The site on this target, a nitrate reductase from Hyphomicrobiales (possibly a single domain of it), poses a mixed chemical problem. Its strands expose aliphatic side chains next to serine hydroxyls, and the adjoining loops carry both positive and negative charges. A binder has to cover the nonpolar surface without leaving the polar groups unpartnered. The binder here was a nanobody, numbered sequentially along its chain rather than by an antibody scheme. All structures and binding outcomes were computed, and none was measured experimentally.

Target sequence: MTAFINPLKPRSRGIPQKIAEIKGWVRTAFALEEGVAISLSELTCRDEGCPDVETVIGLLREGHPIEVHRLHMPLTEVSEADVRKLAAGS

Starting nanobody: EVQLQASGGGLVQAGGSLRLSCAASRSLSDLINVGWYRQAPGKQRELVASIFINGDAYYPDSVKGRFAISRDNAENTVYLQMNSLKPEDTAVYYCNTIDLKFRDFWGQGTQVTVSS

This is the structural model for those sequences.
């Protein structure tokens, strides 16, 4: 239903679906086993010259220390290519 | 730099409860993650609870349903509520944090001893 698409009112339903997409890309790109938990956070960068918003990916595996990765962009801007590059080059 | 002070350990009978505290020298909004680890003699240090800045919490199966991690942002303190304690929970418990620059900091340990 597209009864009201208002350019002055942002869409209210994109973020949970985007989170699910990013988690899927992360699981594939990092070759994660089923039991690995993924946490996605959007954080304000506190350093001078940083973008205002960053995406932080947390990987939690039983028996392992917490693993964290950073993308210098908001969640909404994260692409599959960005995730693949992160996994390949760290 | 982040300093962490862990406290609240002690001796408790099996089935009892303890609450550990991890006081941070910096606002919790400056920390990506705060986690609790434990190490028993002769064993590797293991993660037992973790909370991310977004509120996501994680627990391994060995403690799930018995342990609860929470935050008090006003006091810059993270808590680990440990219920239904078992002798196998006996360990030194450490808190750890990862800051916004992806640096790890560790607190001193606090001993938890669960008697049968």
């Amino acid at each position: 239903m597209t009864a009201f698409i208002n350019p002055l009112k942002p869409r209210s339903r994109g973020i949970p679906q985007k989170i699910a997409e990013i988690k899927g890309w992360v699981r594939t790109a990092f070759a994660l086993e089923e039991g690995v938990a993924i946490s996605l956070s959007e954080l304000t960068c506190r350093d001078e010259g940083c973008p205002d918003v960053e995406t932080v990916i947390g990987l939690l595996r039983e028996g392992h220390p917490i693993e964290v990765h950073r993308l210098h962009m908001p969640l909404t801007e994260v692409s599959e290519a960005d995730v693949r590059k992160l996994a390949a080059g760290s | 730099e982040v300093q962490l002070q862990a406290s609240g350990g002690g001796l408790v009978q099996a089935g009892g409860s303890l609450r550990l505290s991890c006081a941070a020298s910096r606002s919790l909004s400056d920390l990506i993650n705060v986690g609790w680890y434990r190490q028993a003699p002769g064993k590797q240090r293991e993660l037992v609870a973790s909370i991310f800045i977004n509120g996501d919490a994680y627990y391994p199966d060995s403690v799930k349903g018995r342990f609860a991690i929470s935050r008090d942002n006003a006091e810059n303190t993270v808590y680990l509520q440990m219920n239904s304690l078992k002798p196998e929970d006996t360990a030194v418990y450490y808190c750890n944090t990862i800051d916004l620059k992806f640096r790890d900091f560790w607190g001193q340990g606090t001993q938890v001893t669960v008697s049968s």

In the starting model, CDR2 lay across the target strands bearing S39, S41 and L60, and CDR3 covered target V68 and its neighbours. Binder D30 and K101 formed salt bridges with target R46 and D47, respectively. Each round mutated the best design so far and was compared with it.

## Round 1: F102->V

F102->V left predicted binding about the same. The CDR3 phenylalanine had spanned target V56, V68, H69 and R70, whereas valine reached only V68 and R70. Binder I32 gained contact with V68, which may have compensated, although hydrogen bonds from binder Y37 and Y58 to the target backbone disappeared. The starting design was retained.

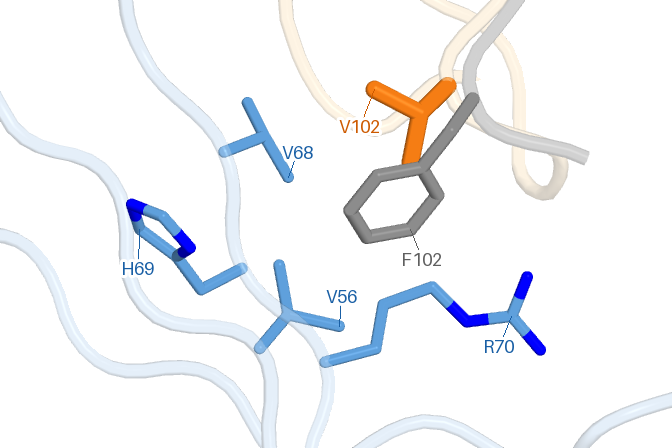
F102->V beside target V56, V68, H69 and R70, with the old side chain gray, the new one orange and the target blue. In every panel, a dashed line is a polar contact in that particular model; some don't hold up in repeat predictions, and the text doesn't count them.

## Round 2: L100->F/F102->L

L100->F/F102->L, both in CDR3, gave a predicted loss. Position 100 exchanged target R46 for L43 and made a backbone hydrogen bond to R70, while L102 gave up target V56 and H69. Binder Y37 and N54 also lost hydrogen bonds to the target's I66 backbone and S41, respectively. Neither mutation could be blamed individually, and both were dropped.

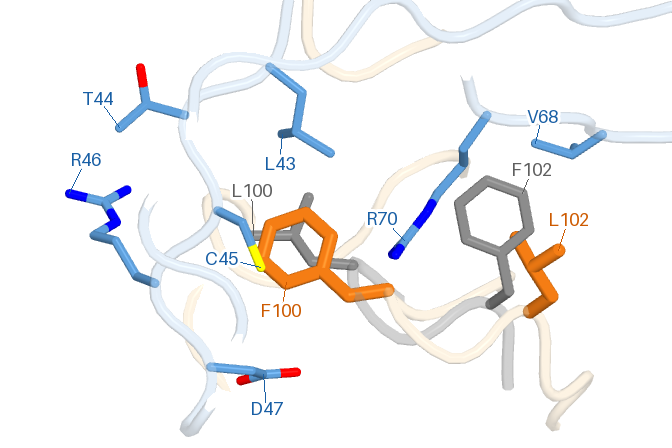
L100->F/F102->L near target L43, R46, V68 and R70.

## Round 3: F52->T/I98->W

F52->T/I98->W was predicted to weaken binding greatly, and no reliable complex emerged. F52 in CDR2 had covered target S39, G58, L60 and V68, and I98 in CDR3 had rested against I66 and V68. Threonine may have left this largely nonpolar patch underfilled, or tryptophan may have crowded it.

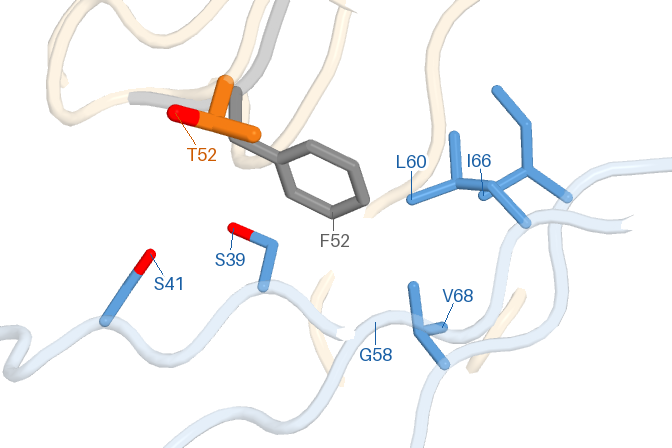
F52->T laid onto the earlier design's pose, near target S39, G58, L60 and V68.

## Round 4: S50->W/I53->N

A large predicted loss followed S50->W/I53->N in CDR2. S50 had only grazed target L60 and I66, while I53 had lain against L43. The variant could not be placed with confidence, so an oversized ring at 50 and a polar amide facing leucine both remained possible causes.

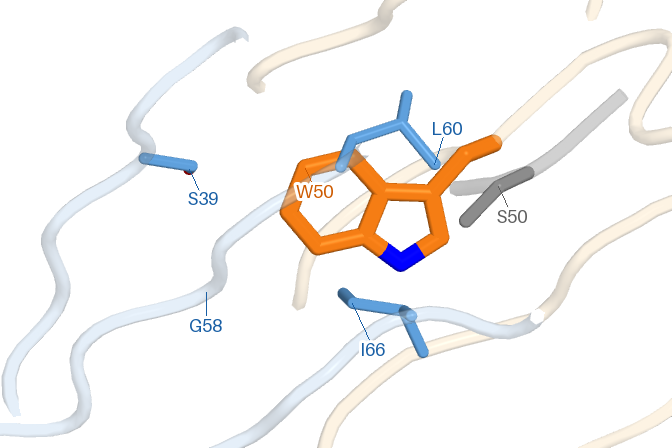
S50->W beside target S39, G58, L60 and I66.

## Round 5: Y58->P/F102->P

Y58->P/F102->P produced a large predicted loss and an uncertain binding position. Y58 in CDR2 had touched target A37 and L60 and hydrogen-bonded to the backbone of E62. The prolines removed aromatic rings from both CDR2 and CDR3, and may also have distorted the binder's backbone.

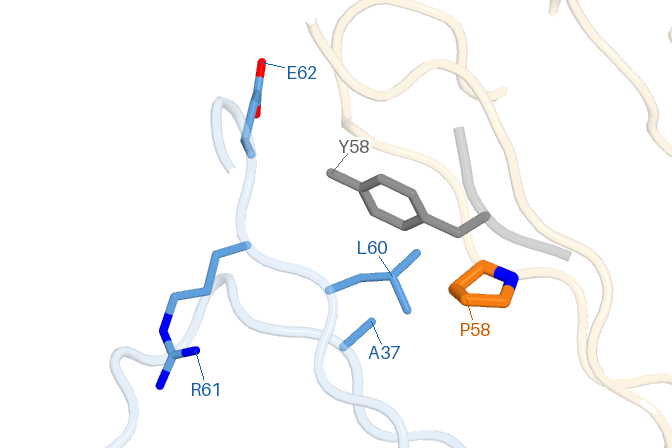
Y58->P near target A37, L60, R61 and E62.

## Round 6: F52->M

F52->M was predicted to strengthen binding and became the best design so far. The ring's contacts with target S39, G58, L60 and V68 gave way to a methionine contact with I66. Binder N33 also reached I66 as L47 and I98 left it, and the backbone of binder D61 gained a hydrogen bond to target E62. A flexible nonpolar chain may have let the surfaces settle together better, but the contacts alone did not explain the gain.

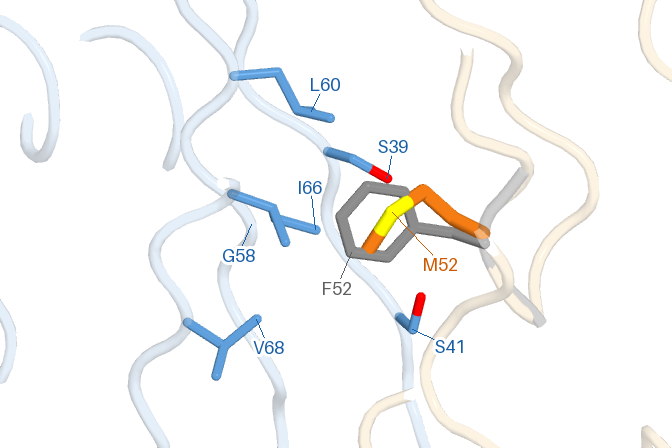
F52->M among target S39, G58, L60, I66 and V68.

## Round 7: M52->F/Y58->D

M52->F/Y58->D caused a large predicted loss, so M52 stayed. The restored phenylalanine met target S39, G58 and I66. Y58 had engaged target A37, L60, R61 and the E62 backbone, but aspartate kept only A37. Besides undoing the previous gain, the pair put a short, charged side chain near nonpolar L60 and acidic E62, probably a poor match for both.

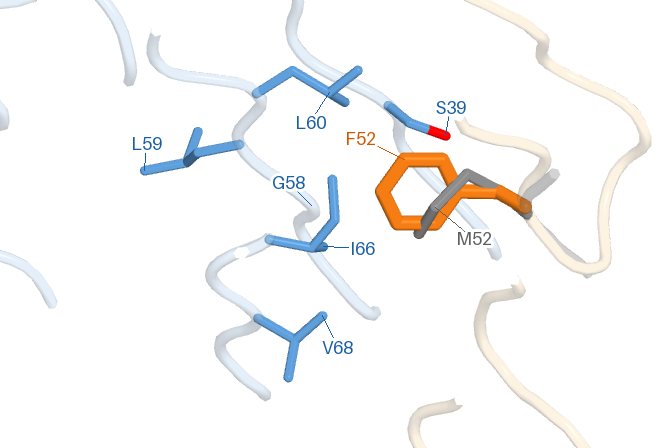
M52->F beside target S39, G58, L60 and I66.

## Round 8: F102->T

On its own, F102->T was predicted to weaken binding sharply. Threonine lost target V56 and H69 and only brushed V68 and R70, while binder I32 moved from V56 to V68. The similarly sized valine had been tolerated, which suggested that a hydroxyl suited this patch poorly. Valine had been tested before F52->M, however, so the comparison was imperfect.

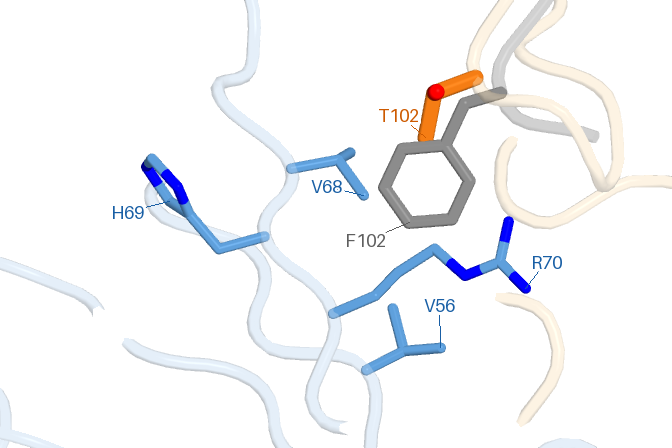
F102->T facing target V56, V68, H69 and R70.

## Round 9: I98->V

I98->V brought a large predicted loss. Valine kept target V68 and added I66, but the nanobody shifted on the target. Binder N54 and D56 lost their hydrogen bonds to target S39, and binder Y37 switched its hydrogen bond from the backbone of I66 to that of H64. Binder E46 also came close to the like charge of target E62. The extra carbon of isoleucine apparently helped to keep the wider interface aligned.

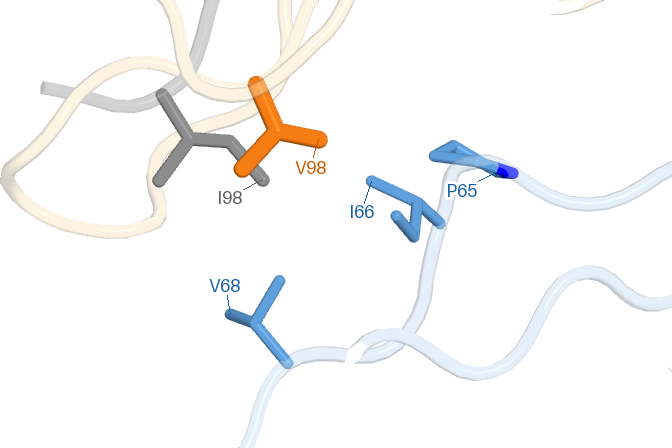
I98->V next to target P65, I66 and V68.

## Round 10: L28->I/F102->T

With L28->I/F102->T, the predicted loss was again large. Position 28 in CDR1 made no lasting target contact as either residue. T102 kept only a faint contact with target V68, and binder Y37 lost its hydrogen bond to the I66 backbone. F102->T had been enough for such a loss alone, and L28->I did not rescue it.

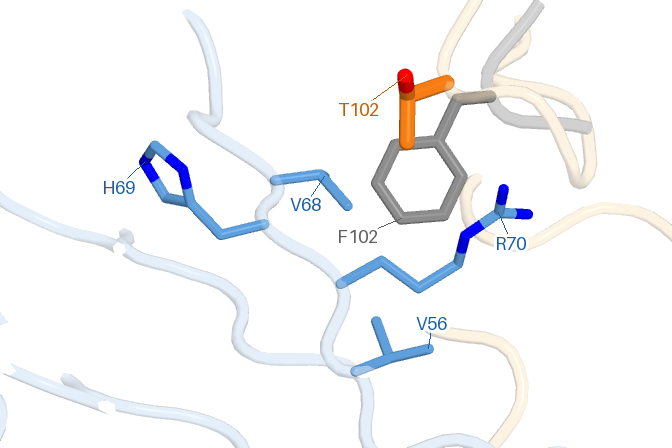
F102->T with target V56, V68, H69 and R70.

## Round 11: I53->W

I53->W was predicted to weaken binding severely, leaving no dependable arrangement of the two proteins. The isoleucine had made an aliphatic contact with target L43. Tryptophan is also hydrophobic, so its bulk or flat shape was the likelier problem.

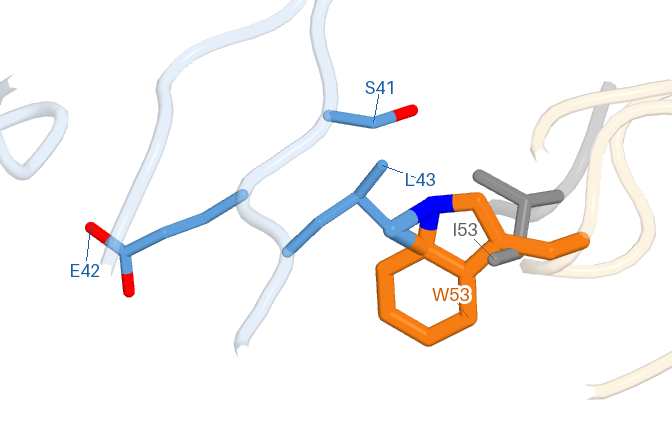
I53->W beside target S41, E42 and L43.

## Round 12: I98->L/F102->L

I98->L/F102->L led to a large predicted loss, without a trustworthy model of the complex. Both original side chains had pressed against target V68. The replacements stayed hydrophobic but moved the branch point at 98 and removed the ring at 102, suggesting that shape mattered at one or both.

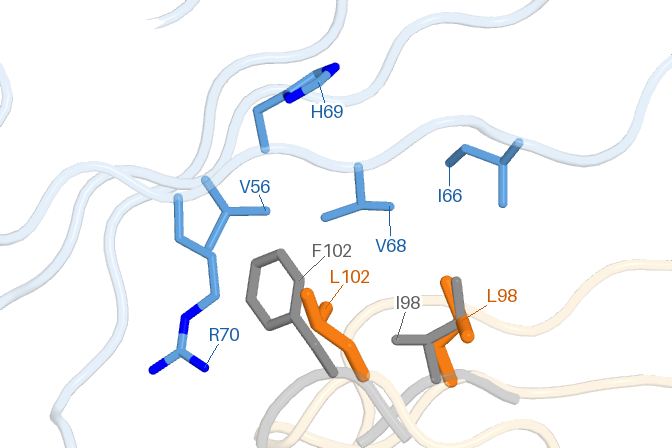
I98->L/F102->L around target V56, I66, V68 and R70.

## Round 13: I53->P/Y58->Q

The CDR2 pair I53->P/Y58->Q gave a large predicted loss, and the nanobody's placement was unresolved. Proline may have bent the loop away from target L43. Glutamine can form hydrogen bonds but lacks the flat face that tyrosine had presented to target A37, L60 and R61.

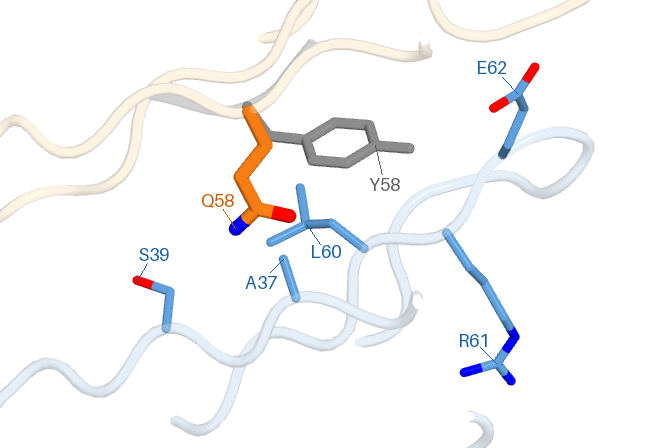
Y58->Q laid onto the earlier design's pose, near target A37, L60, R61 and E62.

## Round 14: D30->N/Y58->R

D30->N/Y58->R was predicted to weaken binding greatly and yielded no credible complex. Asparagine removed the CDR1 charge that had paired with target R46. Arginine replaced the ring at 58 with a positive charge, potentially attractive to target E62 but repulsive to R61. The two effects could not be separated.

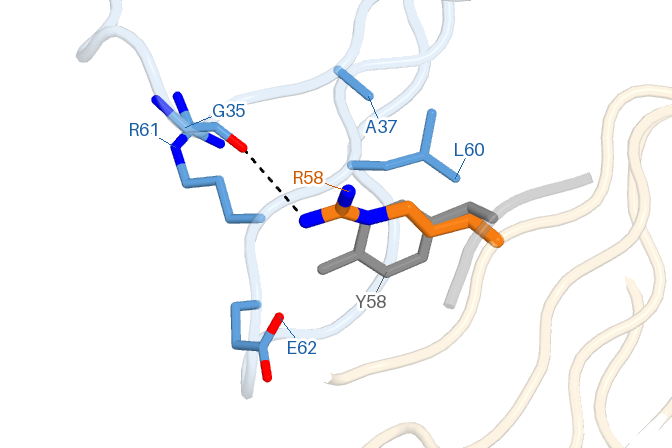
Y58->R near target A37, L60, R61 and E62.

## Round 15: N54->H/F102->V

A large predicted loss accompanied N54->H/F102->V, with no well-defined binding position. N54 in CDR2 had hydrogen-bonded to target S39 and the L40 backbone, a geometry that histidine might not reproduce. The earlier tolerance of V102 pointed toward N54->H, although valine had not been tested alone alongside M52.

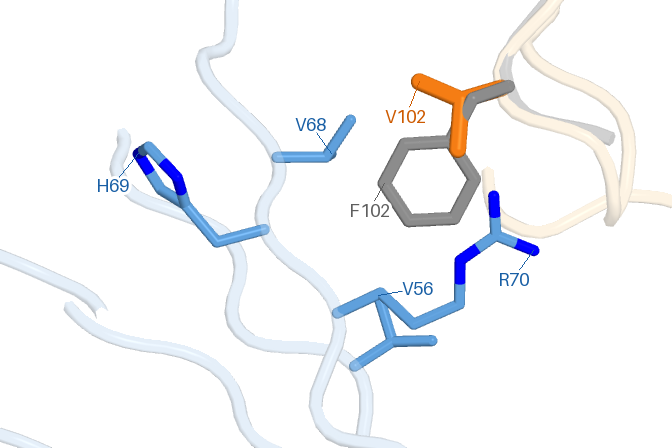
F102->V laid onto the earlier design's pose, beside target V56, V68, H69 and R70.

## Round 16: Y58->S

Y58->S alone caused a large predicted loss, and the complex could not be modelled reliably. Serine kept a hydroxyl but was presumably too short to cover target A37, L60 and R61 or to reach the E62 backbone.

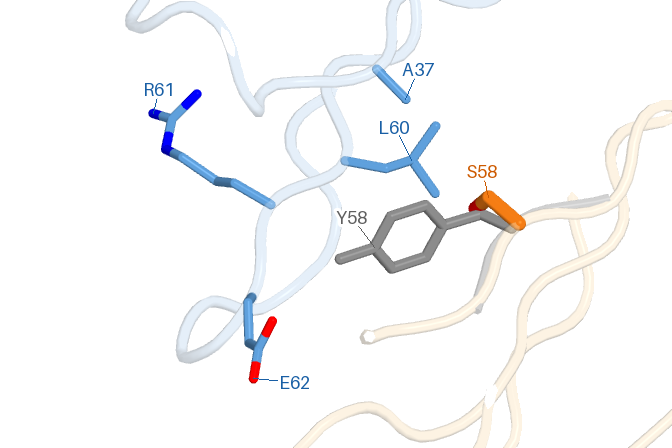
Y58->S laid onto the earlier design's pose, near target A37, L60, R61 and E62.

## Round 17: L100->I/D104->E

L100->I/D104->E, both in CDR3, gave a predicted gain and was carried forward. I100 touched target L43 and R46, as leucine had, and neither acid at 104 made a persistent target contact. The new contact lay between binder I32 and target L43. A subtle reshaping of CDR3 may have tightened this hydrophobic cluster, but neither mutation was tested alone.

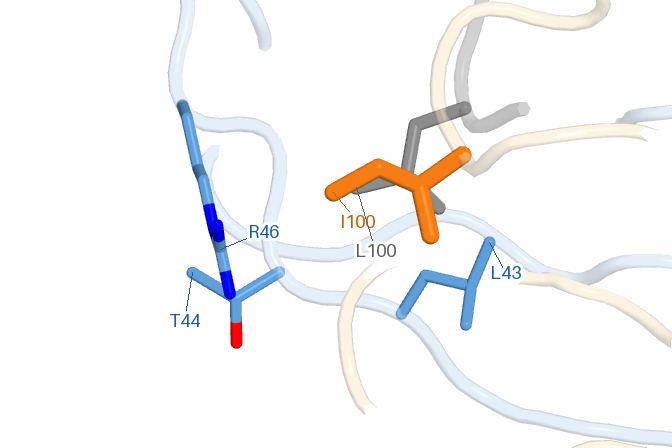
L100->I against target L43, T44 and R46.

## Round 18: D30->N/F102->M

D30->N/F102->M was predicted to weaken binding. N30 lost the salt bridge to target R46 and merely skimmed D47. M102 held target V68 and R70 but not V56 or H69. Either the missing charge or the reduced coverage could have contributed.

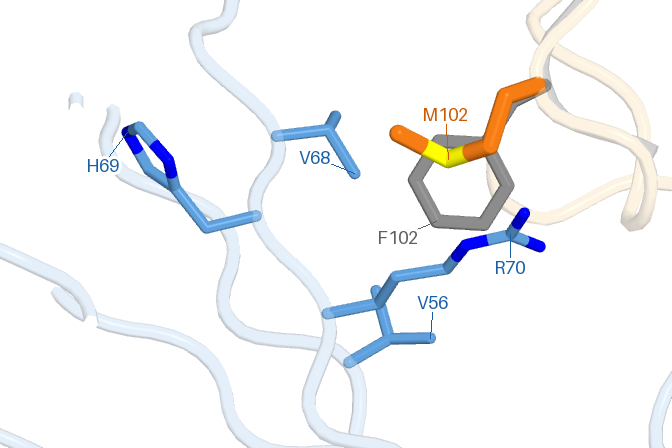
F102->M facing target V56, V68, H69 and R70.

## Round 19: Y58->H

Y58->H resulted in a large predicted loss. Histidine still met target A37 and L60 but lost R61 and the hydrogen bond to the E62 backbone, and binder M52 lost contact with L60. A smaller aromatic ring seemed unable to replace the reach of tyrosine.

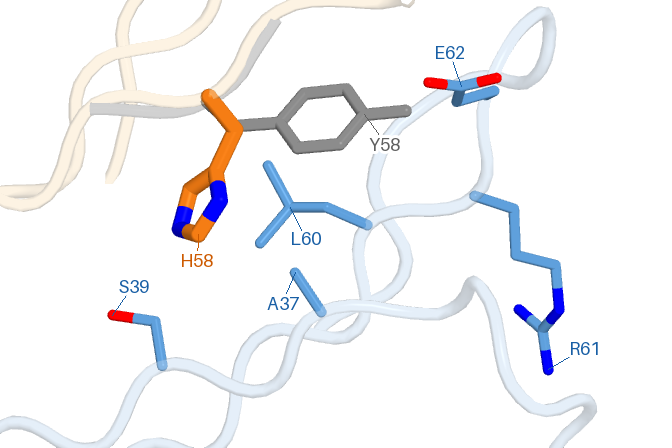
Y58->H beside target A37, L60, R61 and E62.

## The resulting design

The best design overall came from round 17 and carried F52->M/L100->I/D104->E. It showed a large predicted gain over the starting nanobody, with a confidently modelled interface.

Final nanobody: EVQLQASGGGLVQAGGSLRLSCAASRSLSDLINVGWYRQAPGKQRELVASIMINGDAYYPDSVKGRFAISRDNAENTVYLQMNSLKPEDTAVYYCNTIDIKFREFWGQGTQVTVSS

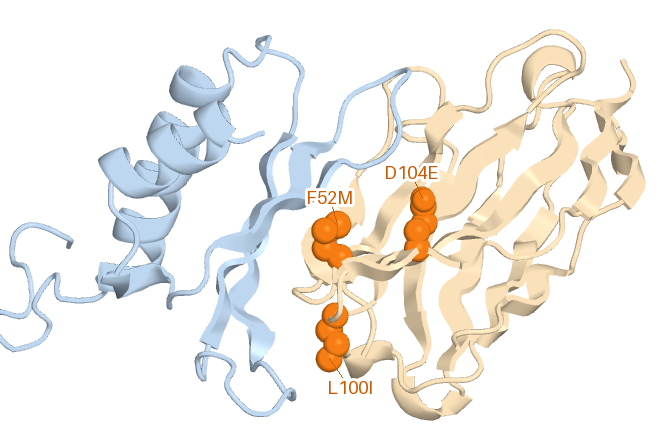
The final complex, with the target pale blue, the binder pale orange and the side chains that differ from the start as orange spheres.

## What the target wants

The predictions favored closely fitted nonpolar side chains over the target's strands. On the binder, these were methionine at 52 against target S39, L60 and I66, isoleucine at 98 against V68, and isoleucines at 32 and 53 against L43. I100 joined that last cluster and was favored together with E104. Phenylalanine at 102 gave the widest coverage around target V68, although valine was tolerated in the starting design.

Tyrosine was favored at binder position 58, where it combined a ring over target A37, L60 and R61 with a hydrogen bond to the E62 backbone. Every variant that replaced it gave a large predicted loss. The favored model also kept hydrogen bonds from binder N54 and D56 around target S39 and from binder Y37 to the I66 backbone. Salt bridges from binder D30 and K101 to target R46 and D47 persisted, but none of these other polar residues was mutated in isolation.

The predictions argued against smaller side chains at 58, valine at 98, tryptophan at 53 and threonine at 102. Prolines and the removal of the D30 charge were also disfavored, though only in paired mutations.